An aspartate in a loop, just ahead of a helix, was the landmark of this site on the carrier domain-containing protein from Actinokineospora. The starting nanobody met it with a lysine and packed hydrophobic side chains around it. All structures and binding changes here were computed, not measured.

Target sequence: MCISHEIAGMVRQVAQSCGGQVPEIGPNATLEGDLRFDSVDLAALQAALARRFGPGVDLPAHVNSLPLEAIIGLTVADVVDHVRAAVAG

Starting nanobody, numbered sequentially along the chain: EVQLVESGGGLVKPGGSLRLSCAASGFTGFFAVDAWFRQAPGKEREFVSKISFRGYTKYADSVKGRFTISRDNAKNSLYLQMNSLRAEDTAVYYCARYFFEGSTYIEIWGQGTLVTVSS

Folding the sequences together gives this model.
Amino acid sequence: MCISHEIAGMVRQVAQSCGGQVPEIGPNATLEGDLRFDSVDLAALQAALARRFGPGVDLPAHVNSLPLEAIIGLTVADVVDHVRAAVAG
Amino acid sequence: EVQLVESGGGLVKPGGSLRLSCAASGFTGFFAVDAWFRQAPGKEREFVSKISFRGYTKYADSVKGRFTISRDNAKNSLYLQMNSLRAEDTAVYYCARYFFEGSTYIEIWGQGTLVTVSS
Repeated sequence: MCISHEIAGMVRQVAQSCGGQVPEIGPNATLEGDLRFDSVDLAALQAALARRFGPGVDLPAHVNSLPLEAIIGLTVADVVDHVRAAVAG
Repeated sequence: EVQLVESGGGLVKPGGSLRLSCAASGFTGFFAVDAWFRQAPGKEREFVSKISFRGYTKYADSVKGRFTISRDNAKNSLYLQMNSLRAEDTAVYYCARYFFEGSTYIEIWGQGTLVTVSS
């Protein structure tokens, strides 16, 4: 199972935590706009990522380095790229 | 210093309405969300409603259709309009704000406002 498949599963679980239906999650789905993530959701995703891939994965630190437009447009693929970079490190 | 202060609680008859307010100082980083929770005597605190920075809302099933969350960004205030109130809505209501400041996850809570629904 590749990293992108695992991360998409984590994103789906976080998006489904309130019991609602979640659209198909593709690599271009934006966390904020398409999946309507808020800080509670981002914290849950970070906890799952750190648990699976280690404390070197710090998605909030990465997001903090981005301009607002990039934060709003942050996609599932962007999360995957960040995790790959952190693990390869 | 970030602070949240609730107001608008009180005693109301079943079927009545109340509007809760939460005045906030300071606003916030990315993915910010404002929320209402409540805690009835002898029960665990439970989620009531939330509203994201861009206005996306969610409601607990028990209040959907009766309660409306809203925010006035100019006044930095959060509101909960509660209609068709029932005895089981009796609780202390808390506003909360969740946000990241840099990489630090921050949650701030108000002190609570009591809502009593009784004949």

That aspartate was target D38, and its salt-bridge partner was binder K50. In CDR1, binder F31 lay against target E32, F37, D38, L42, V63 and I71, with binder F30 and V33 nearby. CDR2 placed its R54 on target E32 and its Y56 on target R36. CDR3 used Y98, F100 and Y105 to cover the target helix from S39 to A43. Each mutant below was compared with the parent, meaning the best design at that point.

## Mutant 1: F100L

With F100L, engagement with the target likely faded. The binder's CDR3 phenylalanine had rested on target S39, L42, A43 and P60, and the leucine mutant could not be placed reliably. Leucine is hydrophobic too, so the ring's size and flat shape may have been what mattered.

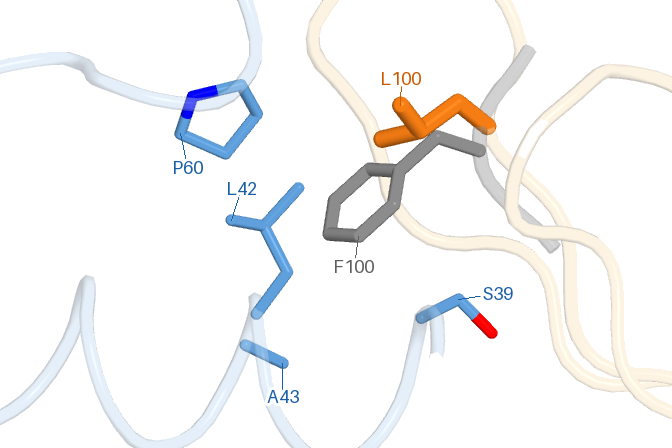
F100L beside target S39, L42, A43 and P60, with the old side chain gray, the new one orange and target residues blue. Throughout, dashed lines are the polar contacts of just the one model drawn; the discussion ignores those that don't recur across predictions.

## Mutant 2: F30S

In the F30S mutant, the predicted interaction was preserved. Serine still touched target I71 from CDR1, and binder F53 picked up a contact with target L68. The ring at position 30 seemed dispensable, but with no gain, the parent stayed.

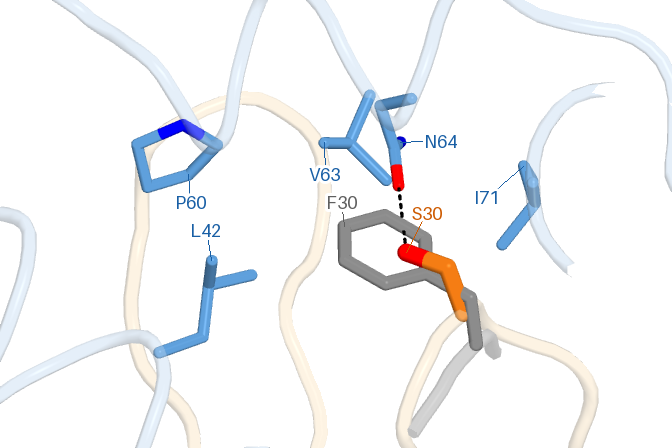
F30S with target L42, P60, V63, N64 and I71.

## Mutant 3: S103R

S103R was expected to bind more weakly than the parent. This CDR3 serine had only grazed target D58, P60 and A61, and no dependable pose emerged with arginine. A positive charge near target D58 looks attractive on paper, but the long side chain may not have fitted.

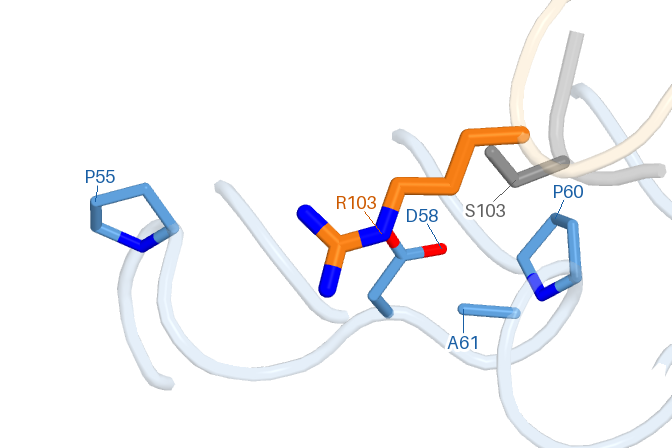
S103R laid onto the parent's pose, with target P55, D58, P60 and A61.

## Mutant 4: V33P

V33P was predicted to leave the nanobody less able to bind. The CDR1 valine had sat against target D38, whereas the proline mutant's placement was uncertain. Proline restricts the backbone and removes its amide hydrogen, which could have distorted the loop.

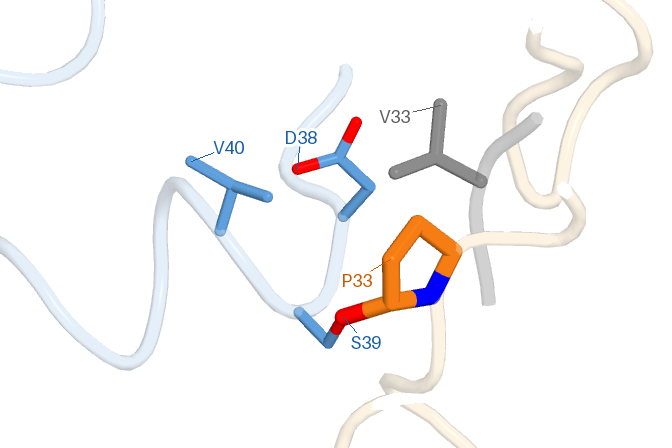
V33P next to target D38, S39 and V40.

## Mutant 5: V33Y

The V33Y mutant's hold on the target likely loosened. Valine's contact with target D38 again gave way to an unresolved pose. Taken with proline, this suggested a tight spot that accepted neither a backbone constraint nor a large ring.

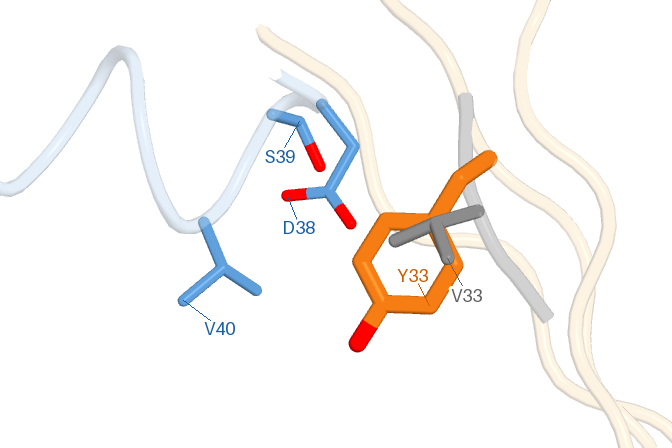
V33Y next to target D38, S39 and V40.

## Mutant 6: G102I

In the G102I mutant, the modelled interaction was greatly strengthened. Glycine in CDR3 had only skimmed target P60 and N64. Isoleucine packed against target A61, and binder R54 gained a contact with target I72. A branched hydrophobic side chain probably covered helix surface that glycine left bare, and may also have stiffened the loop. This mutant became the parent.

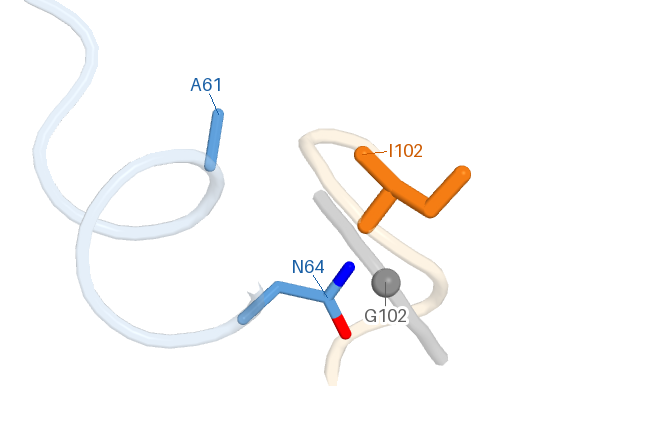
G102I with target A61 and N64.

## Mutant 7: F100L

F100L, now on top of G102I, was expected to bind far more weakly than the parent. Phenylalanine had still covered target S39, L42, A43 and P60, and leucine again gave no trustworthy pose. The nearby isoleucine apparently could not stand in for the ring.

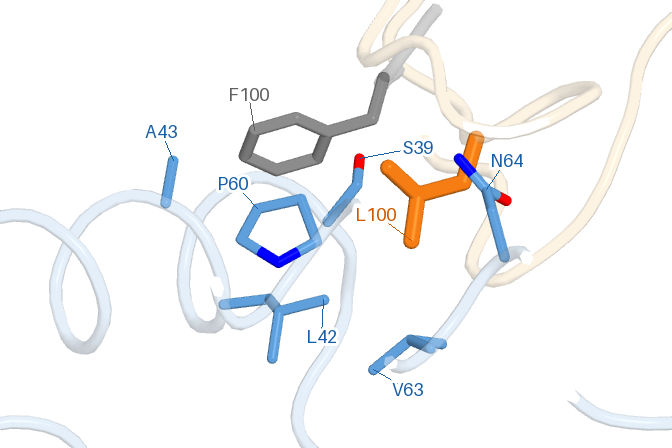
F100L with target S39, L42, A43, P60, V63 and N64.

## Mutant 8: A32S

A32S was predicted to leave the nanobody just as able to bind. Alanine and serine both merely brushed target S39, so the added hydroxyl probably had little to do. Binder F31 gained a contact with target L31, but the mutation was not kept.

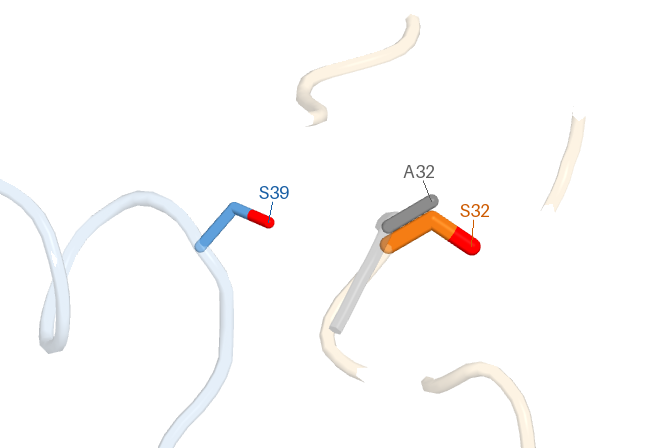
A32S beside target S39.

## Mutant 9: F100Y

With F100Y, engagement likely weakened. Tyrosine kept target L42, A43 and P60 but lost target S39, while binder F30 moved off target L68 and onto L42, P60 and V63. The hydroxyl may have been awkward on this largely nonpolar patch, disturbing the packing around it. Neither leucine nor tyrosine had matched phenylalanine.

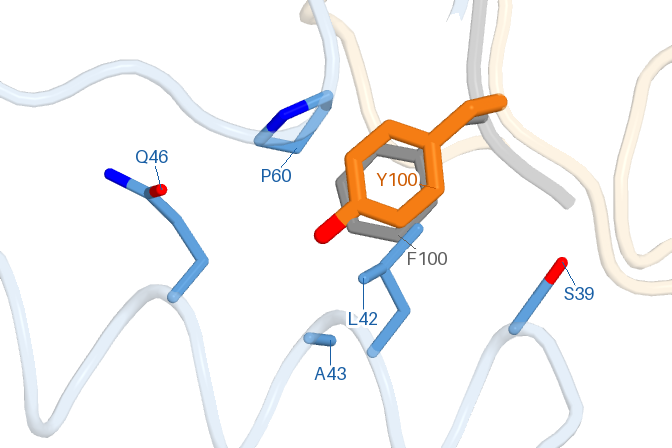
F100Y among target S39, L42, A43, Q46 and P60.

## Mutant 10: R54L

In the R54L mutant, the computed interaction was sharply weakened. The CDR2 arginine had formed a salt bridge with target E32 and also leaned on target I72. Leucine still touched E32 but lost both the charge pairing and I72.

Binder Y56 shifted from target E32 to target G33, hydrogen bonding to its backbone, and binder Y98 gained a backbone hydrogen bond to target S39. These gains did not compensate, which pointed to arginine's charge and reach as important.

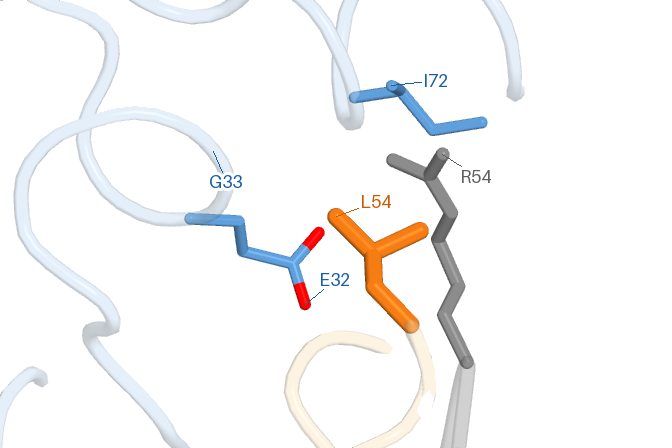
R54L with target E32, G33 and I72.

## Mutant 11: V33N

V33N was expected to bind much more weakly than the parent. Valine had packed against target D38, and the asparagine mutant could not be positioned with confidence. Asparagine is close to valine in size, so bulk alone could not explain this position. Valine's compact, branched, nonpolar shape seemed to be the preference.

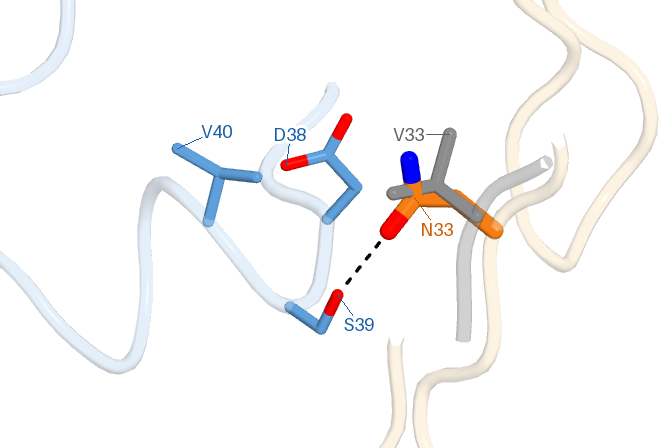
V33N next to target D38, S39 and V40.

## Mutant 12: R54N

R54N was predicted to leave the nanobody far less able to bind. No reliable pose replaced the one in which arginine spanned target E32 and I72. Asparagine is polar but short and neutral, so polarity alone apparently did not suffice.

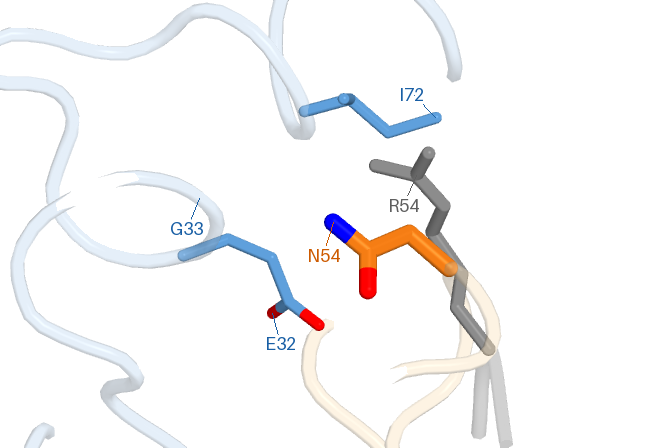
R54N with target E32, G33 and I72.

## Mutant 13: R54Y

The R54Y mutant's engagement likely fell steeply. Its pose was too uncertain to compare with arginine's contacts on target E32 and I72. Tyrosine offers length and a hydrogen-bond donor, but like leucine and asparagine it lacks a positive charge, making the missing salt bridge the simplest shared explanation.

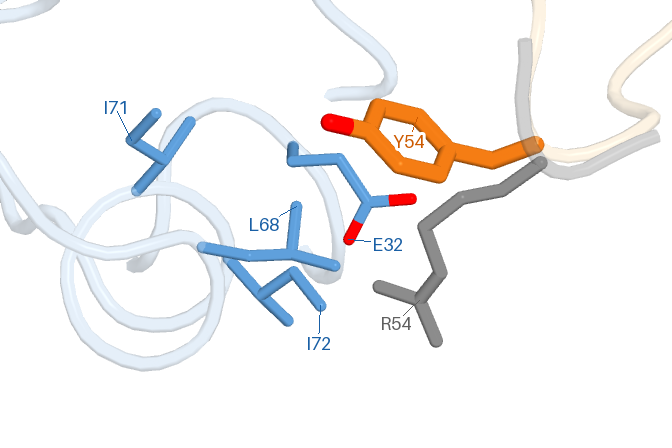
R54Y with target E32, L68, I71 and I72.

## Mutant 14: F30Y

In the F30Y mutant, the predicted interaction was weakened. In this parent, binder F30 lay across target E32, L68, I71 and I72, and tyrosine retained only L68 and I71. Accommodating the hydroxyl may have pulled the ring off part of that patch in this background.

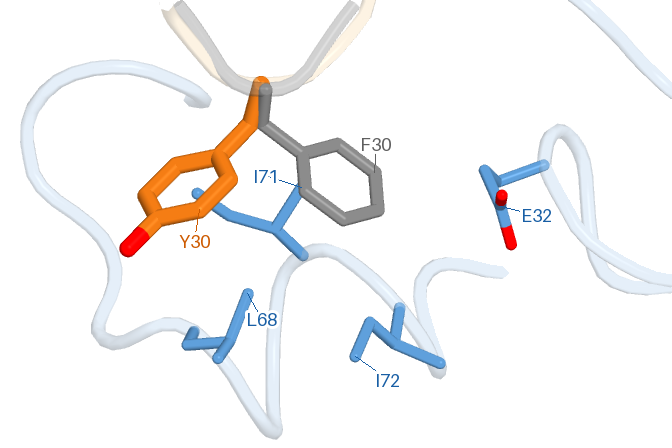
F30Y with target E32, L68, I71 and I72.

## Mutant 15: Y98F

Y98F was expected to bind more strongly than the parent. Both rings packed against target V40 from CDR3, so the contacts did not explain the gain. Possibly a ring without a hydroxyl better suited that nonpolar neighbor. Y98F joined G102I in the parent.

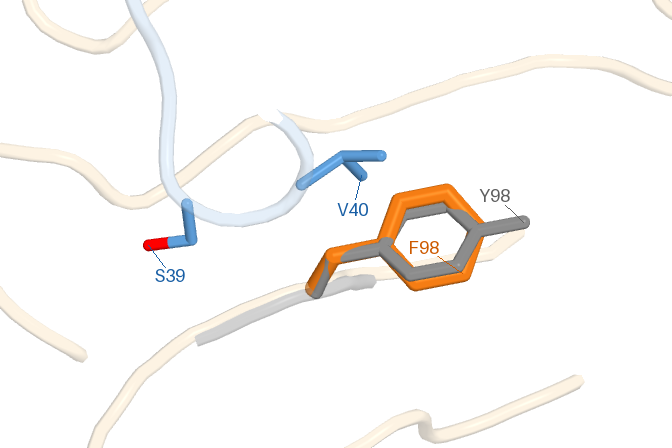
Y98F beside target S39 and V40.

## Mutant 16: F30Y

F30Y, repeated with Y98F present, was predicted to leave the nanobody about as able to bind. Tyrosine kept target I71 but traded E32, L68 and I72 for target V63, N64 and a hydrogen bond to the backbone of P60. Binder F31 also reached target L31. Finding a partner for the hydroxyl may have offset the lost packing this time. The parent was unchanged.

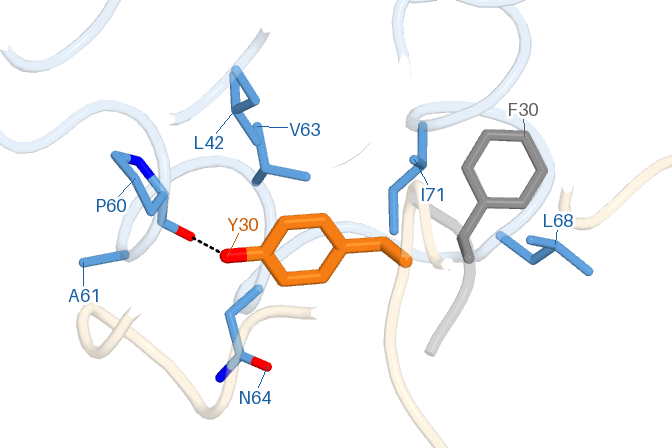
F30Y with target P60, V63, N64, L68 and I71.

## Mutant 17: F30M

With F30M, engagement likely remained steady. Methionine reproduced phenylalanine's contacts with target E32, L68, I71 and I72, suggesting that a flexible hydrophobic chain served as well as a ring. It was not carried forward.

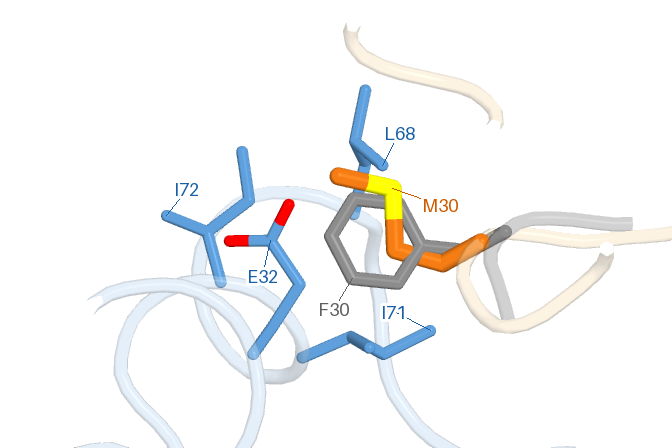
F30M with target E32, L68, I71 and I72.

## Mutant 18: F30V

In the F30V mutant, the modelled interaction was strengthened. Valine kept target E32, I71 and I72 and let go of L68. Next door, binder F31 gained target L31 and stopped packing against target S39, though it still hydrogen bonded there.

A compact hydrophobic residue may have let CDR1 settle better. The L31 contact could not be the whole reason, since it had also appeared in mutants that changed little. F30V was kept.

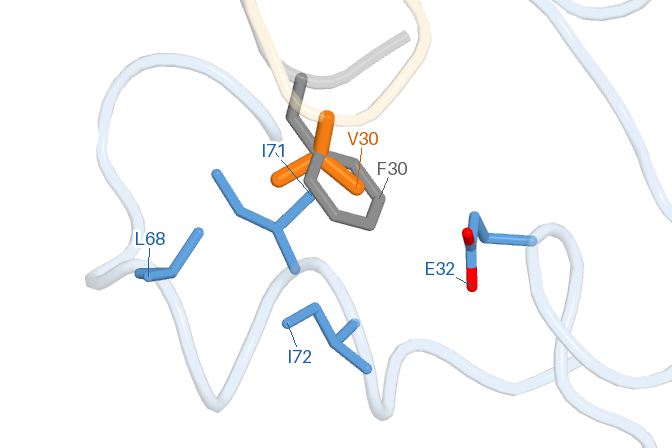
F30V with target E32, L68, I71 and I72.

## Mutant 19: F31Y

F31Y was expected to bind more weakly than the parent. Tyrosine preserved the backbone hydrogen bonding to target S39 and the packing on target E32, F37, D38, L42, V63 and I71, but lost target L31. Burying a hydroxyl in this mostly hydrophobic pocket probably carried a cost, and phenylalanine stayed.

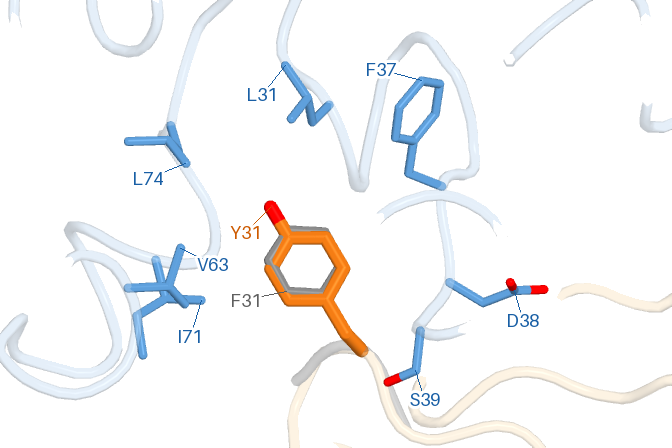
F31Y among target L31, F37, D38, S39, V63, I71 and L74.

## The final design and what the target favored

The best design overall carried F30V, Y98F and G102I. It was predicted to bind far better than the start, with a confidently modelled interface.

Final sequence: EVQLVESGGGLVKPGGSLRLSCAASGFTGVFAVDAWFRQAPGKEREFVSKISFRGYTKYADSVKGRFTISRDNAKNSLYLQMNSLRAEDTAVYYCARFFFEISTYIEIWGQGTLVTVSS

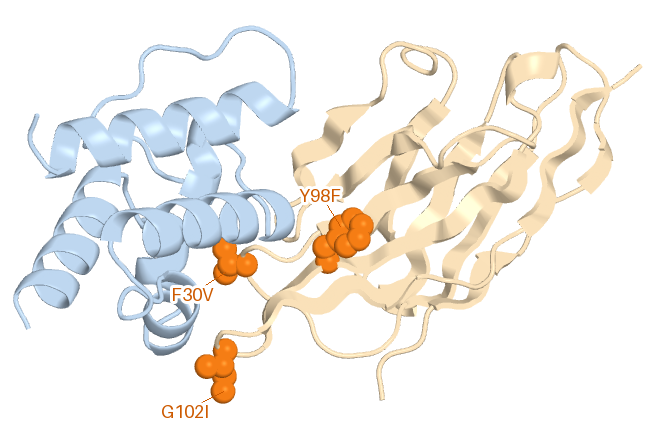
The final complex, with the target pale blue, the binder pale orange and side chains that differ from the start as orange spheres.

The predictions favored a hydrophobic core built on plain phenylalanines: binder F31 in the pocket around target F37, L42, V63 and I71, binder F100 across target L42, A43 and P60, and binder F98 on target V40. Around these they favored branched nonpolar residues, with binder I102 on target A61 and N64, binder V33 against target D38, and binder V30, at a more forgiving position, on target I71 and I72.

The target's acidic residues were paired with positive charges. Binder R54 on target E32 was strongly preferred over every replacement tried. Binder K50 on target D38 was present in both the first and final models, though never tested. The predictions argued against tyrosine at binder positions 31, 98 and 100, leucine at 100, arginine at 103, proline or bulky or polar residues at 33, and neutral residues at 54.